Biochemist: A phenylalanine sits on a helix of this target, with glutamates nearby. What is the protein, and what do we start from?

The target: MKEKILVVDDEEGIRFSFAELLKSEGYSVATADSLKNCRSIVDQENFDLIILDVGLGSENSIEAMDELKNRQPHCGIVVITGNPRVQGLVNARNRGAIDYLVKPVHRASLLYNVKKSLASQAKINQMR

The starting minibinder: MTVRELFERARRENKDLSEKDFKSVFFSFYQKYQAEHGKPSRFDEETLREALEVIEKWKRENQ

This is the structural model for those sequences.
């Protein structure tokens, strides 16, 4: 079975490029352009990893992490941001983010971090 | 044009590259372009020419 990844970002270029790059590595990829769209998708499908942009309009992406973990407790969450802040990093980690990435996320960094994050989450899931 | 249209037009001119190689060079160009130009959402024929030039340079260096 292919690992299934959800990319949540309001930038069309990020959704397109991340999806195409990850598909080339053999992953199954879905995209969401908002938290509303993300919620709809996670209600219908299970994912192994969610790549979550924290700059998604007016909604608090950190609060959405709690919701996503509750809905899909075996899914890893990687947070990405173009506006890194120390408090944002602490909050993301306290809410259970597997990793925290600063934009721009280049191809090699994306692929490495996705592979690493999936492996980490799989180990967590085995302990349960 | 959109990033998908830019991608597809550049792909049509470079079918001699494998899908993997094309995606690698195209998205390397694209990420650099976005950083340099403030992440535009639309592109023009000038951008396509820049992409094709980068891909041709890549081919010369990797063939």
């Amino acid at each position: 079975m292919k690992e299934k990844i959800l990319v949540v970002d309001d930038e069309e270029g990020i959704r397109f490029s991340f999806a195409e790059l990850l598909k080339s590595e053999g992953y199954s990829v879905a995209t969401a352009d908002s938290l509303k769209n993300c919620r709809s998708i996670v209600d219908q499908e299970n994912f192994d990893l969610i790549i979550l942009d924290v700059g998604l309009g007016s909604e608090n992406s950190i609060e959405a992490m709690d919701e996503l973990k509750n809905r899909q407790p075996h899914c890893g969450i990687v947070v990405i941001t173009g506006n890194p802040r120390v408090q944002g990093l602490v909050n993301a980690r306290n809410r259970g983010a597997i990793d925290y990435l600063v934009k721009p996320v280049h191809r090699a960094s994306l692929l490495y971090n996705v592979k690493k994050s999936l492996a980490s989450q799989a180990k967590i899931n085995q302990m349960r | 044009m959109t990033v998908r249209e830019l991608f597809e037009r550049a792909r049509r001119e470079n079918k001699d590259l494998s899908e993997k190689d094309f995606k690698s060079v195209f998205f390397s160009f694209y990420q650099k372009y976005q950083a340099e130009h403030g992440k535009p959402s639309r592109f023009d024929e000038e951008t396509l020419r820049e992409a094709l030039e980068v891909i041709e340079k890549w081919k010369r260096e990797n063939q």

Structural biologist: It is a bacterial protein containing a response regulatory domain. Every structure and binding outcome here is predicted, and none is measured. That phenylalanine, Phe16, meets Val3, Arg4 and Phe7 of the binder's first helix, while the binder's second helix lies along the site. Each mutant is compared with the parent sequence, the best design so far.

Biochemist: What do Arg4→Tyr and Ser24→Phe do to the binder?

Structural biologist: Computed binding goes down. Arg4 rests against the target's Phe16, while Ser24, on the second helix, only grazes the target's Arg107. Two new rings may be hard to accommodate, but the mutant has no reliable placement to check.

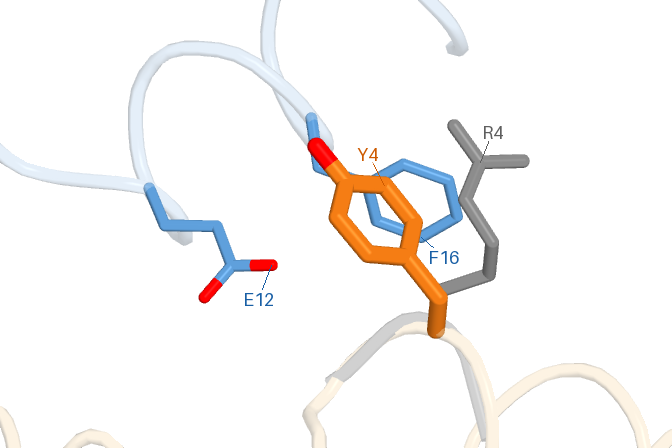
Arg4→Tyr overlaid on the parent's pose near target Glu12 and Phe16, with the old side chain gray, the new one orange and target residues blue. Here and below, any dashes link polar atoms that lie close in one sampled model; the text follows the consensus of the predictions, so the two can differ.

Biochemist: And Ser24→Gln with Phe27→Leu?

Structural biologist: The pair is predicted to weaken binding. Phe27, midway along the binder's second helix, covers the target's Phe16, Ser17, Glu20 and Leu21. Leucine may cover less, though the docking becomes uncertain and Gln24 could contribute.

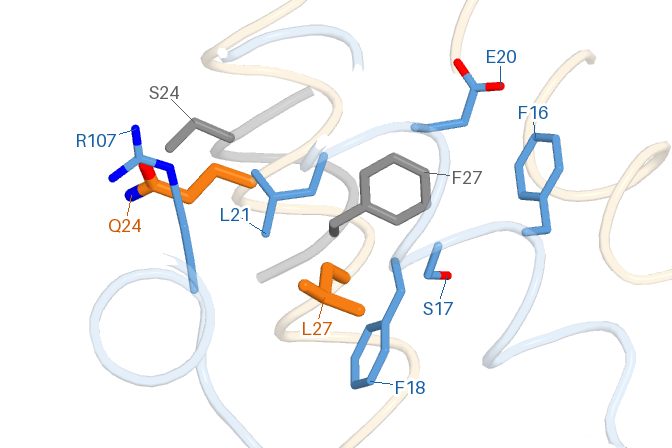
Phe27→Leu and Ser24→Gln, with target residues including Ser17, Leu21 and Arg107.

Biochemist: What about Arg4→Gln with Phe27→Ala?

Structural biologist: That is predicted to be deleterious. Both original side chains touch the target's Phe16, and both replacements are shorter. Lost packing is plausible, although no dependable complex emerges.

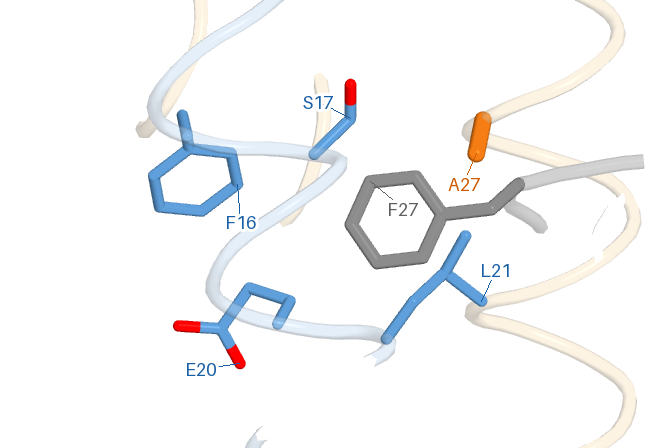
Phe27→Ala beside target Phe16, Ser17, Glu20 and Leu21.

Biochemist: Arg4→Leu together with Ser24→Arg?

Structural biologist: Computed binding falls. Leucine could suit the target's Phe16 but lacks arginine's reach and charge, and Arg24 might repel the target's Arg107. With the pose unresolved, both ideas are conjecture.

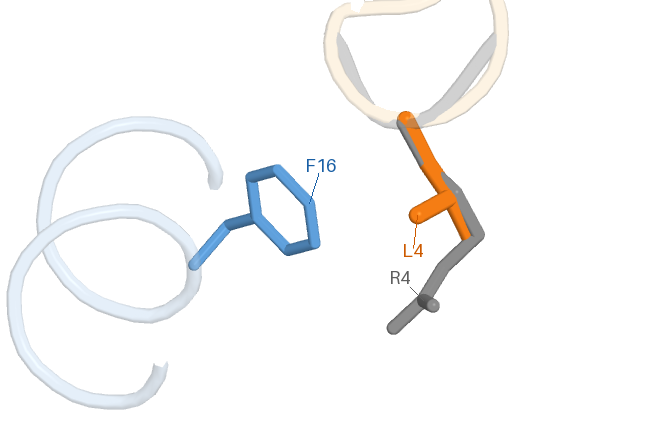
Arg4→Leu overlaid on the parent's pose beside target Phe16.

Biochemist: How does Lys39→Arg fare?

Structural biologist: It is predicted to strengthen binding, and this mutant becomes the parent sequence. In the loop after the binder's second helix, Lys39 packs against the target's Glu11 and forms a salt bridge with it. Arginine keeps the bridge without the packing, and its broad guanidinium group may pair better with the carboxylate. Meanwhile the binder's Ser24 settles against the target's Arg107, and the binder's Lys23 loses a hydrogen bond to the target's own Ser24.

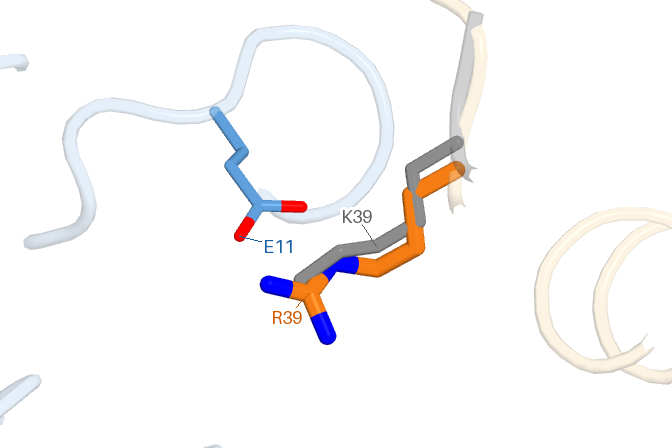
Lys39→Arg beside target Glu11.

Biochemist: What happens with Arg4→Met and Phe7→Tyr?

Structural biologist: Computed binding drops sharply. Both first-helix residues lean on the target's Phe16. Losing a charge or adding a hydroxyl could disturb that cluster, but there is no trustworthy pose to tell us which.

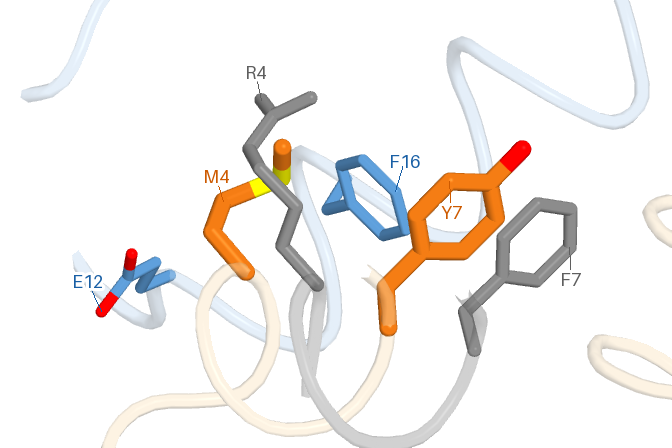
Arg4→Met and Phe7→Tyr near target Glu12 and Phe16.

Biochemist: And Phe27→Leu with Ala35→Ser?

Structural biologist: They are predicted to weaken binding, and the docking is uncertain. The binder gives up the ring that spans target residues from Phe16 to Leu21. Ala35, late in the same binder helix, merely brushes the target's Pro104, so I suspect the ring, though this pair cannot establish that.

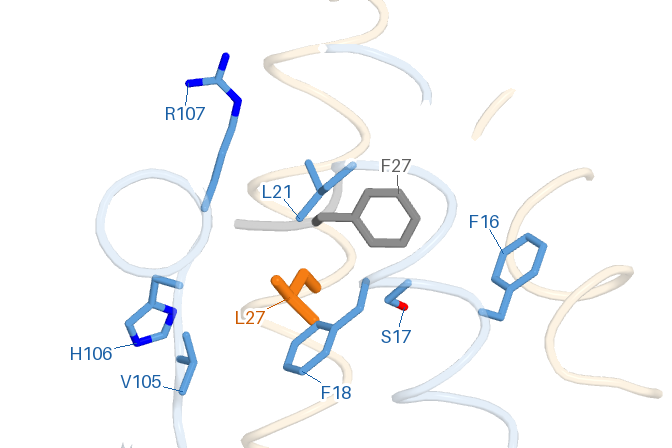
Phe27→Leu among target residues including Phe16, Ser17, Phe18 and Leu21.

Biochemist: What does Arg39→Met do?

Structural biologist: It is predicted to be strongly deleterious. Methionine is long but neutral, so it cannot form the salt bridge to the target's Glu11, and the binder no longer docks convincingly. Since lysine and arginine both make that bridge, I infer that the charge matters.

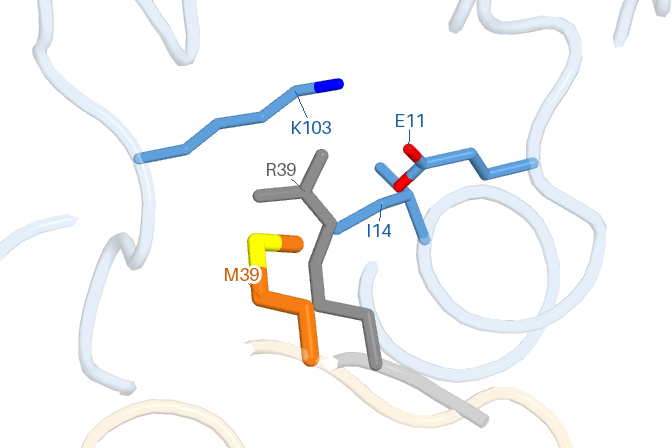
Arg39→Met near target Glu11, Ile14 and Lys103.

Biochemist: And Lys23→Arg?

Structural biologist: Computed binding goes down steeply. From the binder's second helix, Lys23 packs against the target's Glu20, forms a salt bridge with it and hydrogen-bonds to its backbone. Arginine keeps the charge, but its bulkier tip may not fit that arrangement. No credible pose remains to confirm this.

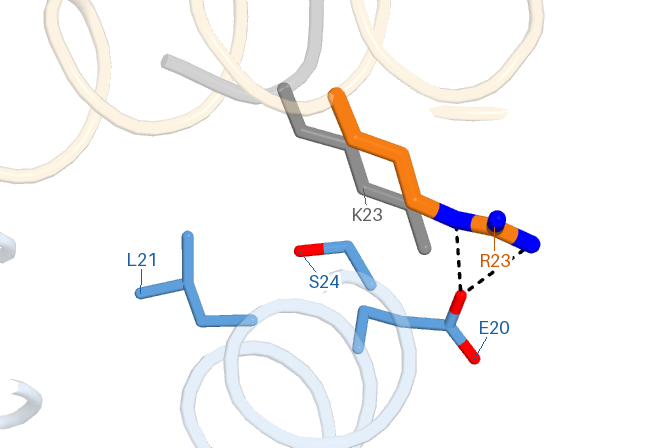
Lys23→Arg near target Glu20, Leu21 and Ser24.

Biochemist: How about Thr2→Lys with Phe7→Tyr?

Structural biologist: The mutant is predicted to weaken binding. Thr2, just before the binder's first helix, hardly reaches the target's Glu12, while Phe7 contacts the target's Phe16. Lysine might complement the glutamate, but the placement is too doubtful to say. Tyr7 appears in two unfavorable pairs, which is suggestive without isolating it.

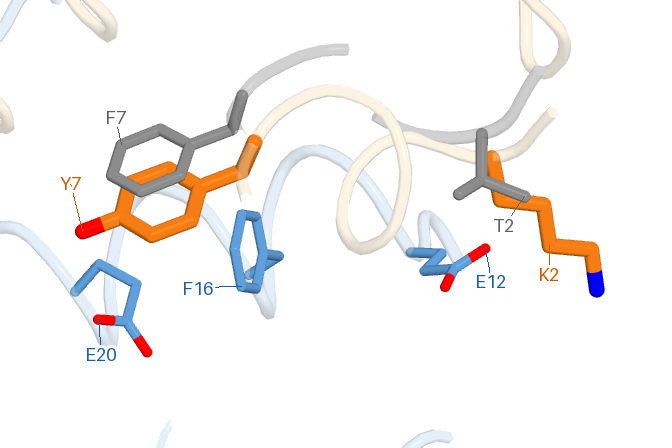
Phe7→Tyr and Thr2→Lys near target Glu12, Phe16 and Glu20.

Biochemist: What is Phe27→Leu like alone?

Structural biologist: It is predicted to be deleterious by itself, with no well-defined complex. Leucine is hydrophobic, but probably cannot replace a broad, flat ring across the target's Phe16, Ser17, Glu20 and Leu21.

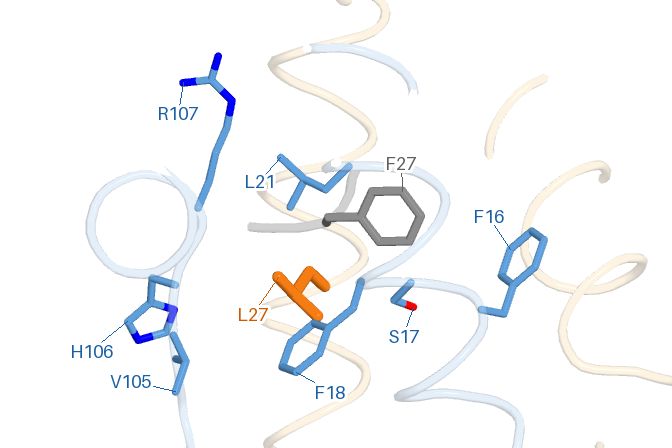
Phe27→Leu with target residues including Ser17, Phe18, Leu21 and Arg107.

Biochemist: And Lys23→Arg combined with Phe27→Leu?

Structural biologist: Computed binding falls a long way. These binder residues lie one helical turn apart, and both touch the target's Glu20. Each substitution is unfavorable alone, and together they still give no reliable pose.

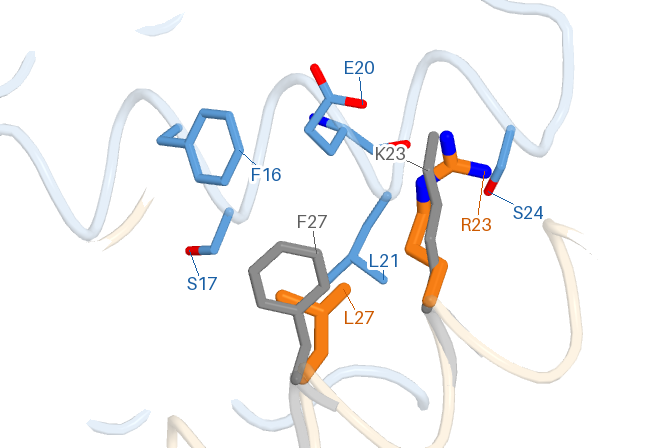
Phe27→Leu and Lys23→Arg overlaid on the parent's pose near target Phe16, Glu20 and Leu21.

Biochemist: What of Phe27→Met?

Structural biologist: It is predicted to weaken binding greatly, leaving the docking unsettled. A flexible chain replaces the ring on the target's helix. Taken with leucine, this suggests that the position needs aromatic shape as well as hydrophobicity.

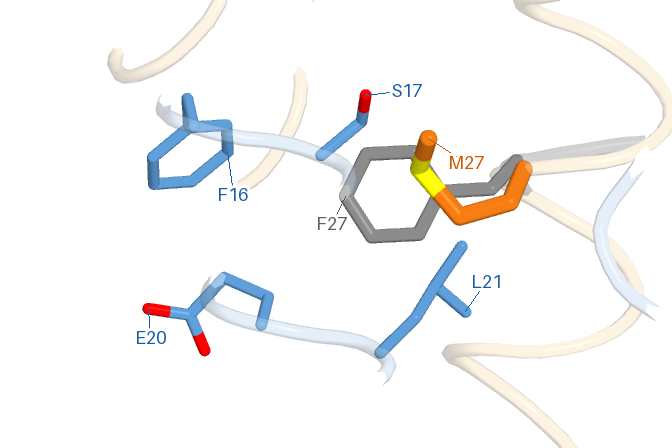
Phe27→Met overlaid on the parent's pose beside target Phe16, Ser17, Glu20 and Leu21.

Biochemist: What do Arg4→Lys and Ser28→Asp give?

Structural biologist: Computed binding goes up substantially, and both enter the parent sequence. Lys4 still lies against the target's Phe16. On the binder's second helix, Ser28 has no steady partner, whereas Asp28 packs against the target's His106 and Arg107, hydrogen-bonding to the histidine and to the arginine's backbone.

The binder also shifts. Its Phe27 leaves the target's Phe16 for Phe18 and Arg107, and its Val3 gains the target's Gly13. Its Glu19 no longer sits close to the like-charged target Glu20, though its Lys23 loses the backbone hydrogen bond there. An acid beside a basic patch is the likelier explanation, but the two substitutions arrive together.

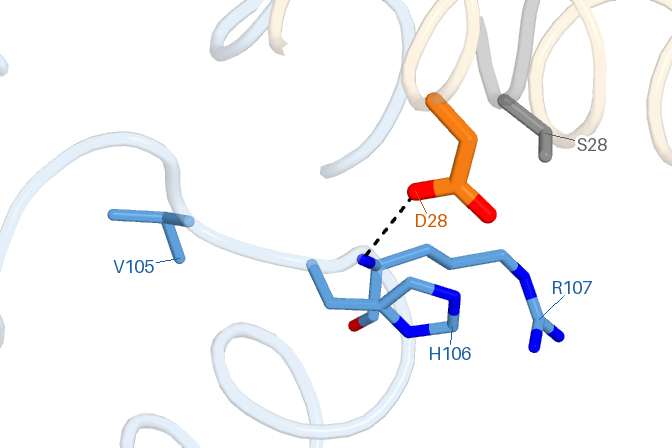
Ser28→Asp beside target Val105, His106 and Arg107.

Biochemist: And Lys4→Arg with Phe27→Tyr?

Structural biologist: This pair is predicted to be beneficial and is carried forward. The restored Arg4 stays on the target's Phe16. Tyr27 keeps the ring's contacts with the target's Ser17, Phe18, Leu21, Arg107 and Leu110, and adds a hydrogen bond to the backbone of the target's Val105. That plausibly helps, although it isn't tested separately.

The binder's Asp28 trades its His106 contacts and backbone hydrogen bond for a salt bridge with the target's Arg107. The binder's Phe26 and Lys23 gain packing against the target's Phe16 and Ser24, respectively.

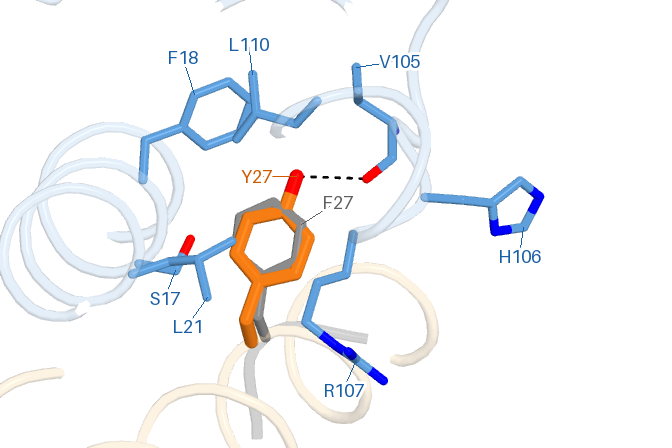
Phe27→Tyr among target residues including Phe18, Leu21, Val105 and Arg107.

Biochemist: How do Phe26→Arg and Gln34→Asn fare?

Structural biologist: Computed binding goes down. Both are on the binder's second helix. Arg26 keeps contact with the target's Phe16 and adds Glu20. The shorter Asn34 still hydrogen-bonds to the target's Glu11 and touches Ile14, but stops packing against Glu11. Elsewhere, the binder's Arg4 gains a salt bridge to the target's Glu12, while its Val3, Lys23 and Tyr30 each lose a packing contact. Looser packing may outweigh the gains, though neither substitution can be singled out.

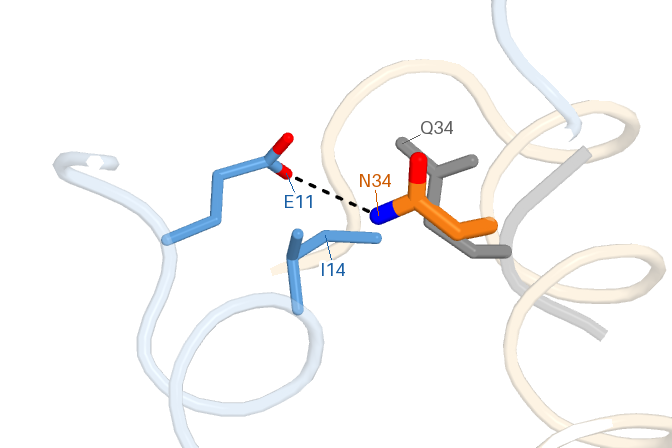
Gln34→Asn beside target Glu11 and Ile14.

Biochemist: What does Tyr30→Asn do?

Structural biologist: It is predicted to be severely deleterious. Tyr30, on the binder's second helix, lies over the target's Gly13 and Ser17 and hydrogen-bonds to Glu11. Asparagine instead hydrogen-bonds to Ser17 and the Gly13 backbone. The binder's Gln31 gains a bond to the target's Val105 backbone, but its Phe26 loses the target's Phe16 and its Gln34 loses Glu11. Glycine leaves room for a ring, and new hydrogen bonds apparently cannot make up for removing it.

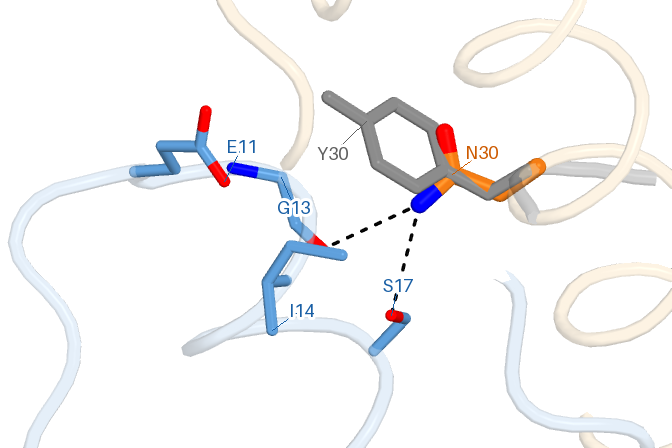
Tyr30→Asn near target Glu11, Gly13, Ile14 and Ser17.

Biochemist: And Ser24→Thr with Gln31→Leu?

Structural biologist: They are predicted to weaken binding markedly, with no believable pose. On the second helix, the binder's Ser24 rests against the target's Arg107, and its Gln31 hydrogen-bonds to the target's Ser17. Leucine's side chain cannot make that bond, and threonine adds a branch that might crowd the arginine. Either could be responsible.

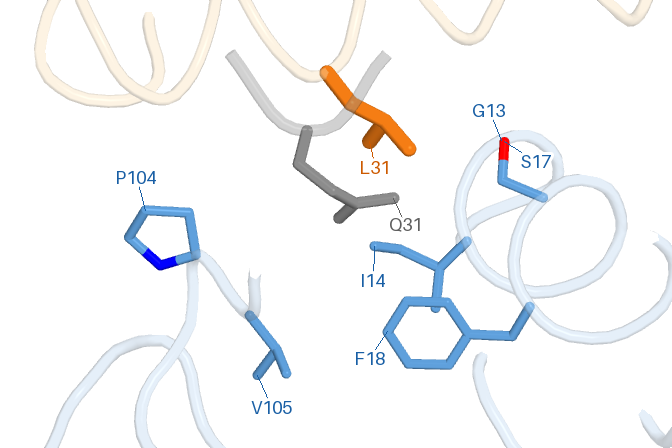
Gln31→Leu among target residues including Ile14, Ser17, Phe18 and Val105.

Biochemist: Which design comes out best overall?

Structural biologist: The one carrying Lys39→Arg, Ser28→Asp and Phe27→Tyr, with Arg4 back in place. Its computed binding is far above the starting design's, and its interface is confidently predicted.

Its sequence: MTVRELFERARRENKDLSEKDFKSVFYDFYQKYQAEHGRPSRFDEETLREALEVIEKWKRENQ

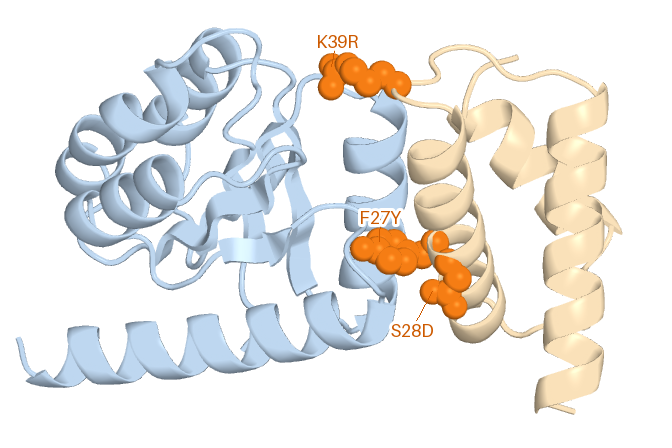
The final complex, with the target pale blue, the binder pale orange and side chains that differ from the start as orange spheres.

Biochemist: So what does this target want from a binder?

Structural biologist: The predictions favor aromatic packing bordered by complementary charges. At the center, binder Tyr27 lies against the target's Phe18 and Leu21 and reaches its Val105 backbone, while binder Tyr30 covers the target's Gly13 and Ser17. The binder's Val3, Arg4, Phe7 and Phe26 gather around the target's Phe16.

Around that core, they favor binder Arg39 for the target's Asp10 and Glu11, despite the target's nearby Lys103, binder Lys23 for the target's Glu20, and binder Asp28 for the target's Arg107. The binder's Lys20 also pairs with the target's Glu25, and its Gln31 and Gln34 hydrogen-bond to the target's Ser17 and Glu11, respectively.

On the binder, the predictions argue against leucine or methionine at 27, asparagine at 30, methionine at 39 and arginine at 23. Larger residues at 24, uncharged ones at 4 and tyrosine at 7 also look unfavorable, but that evidence comes only from paired substitutions.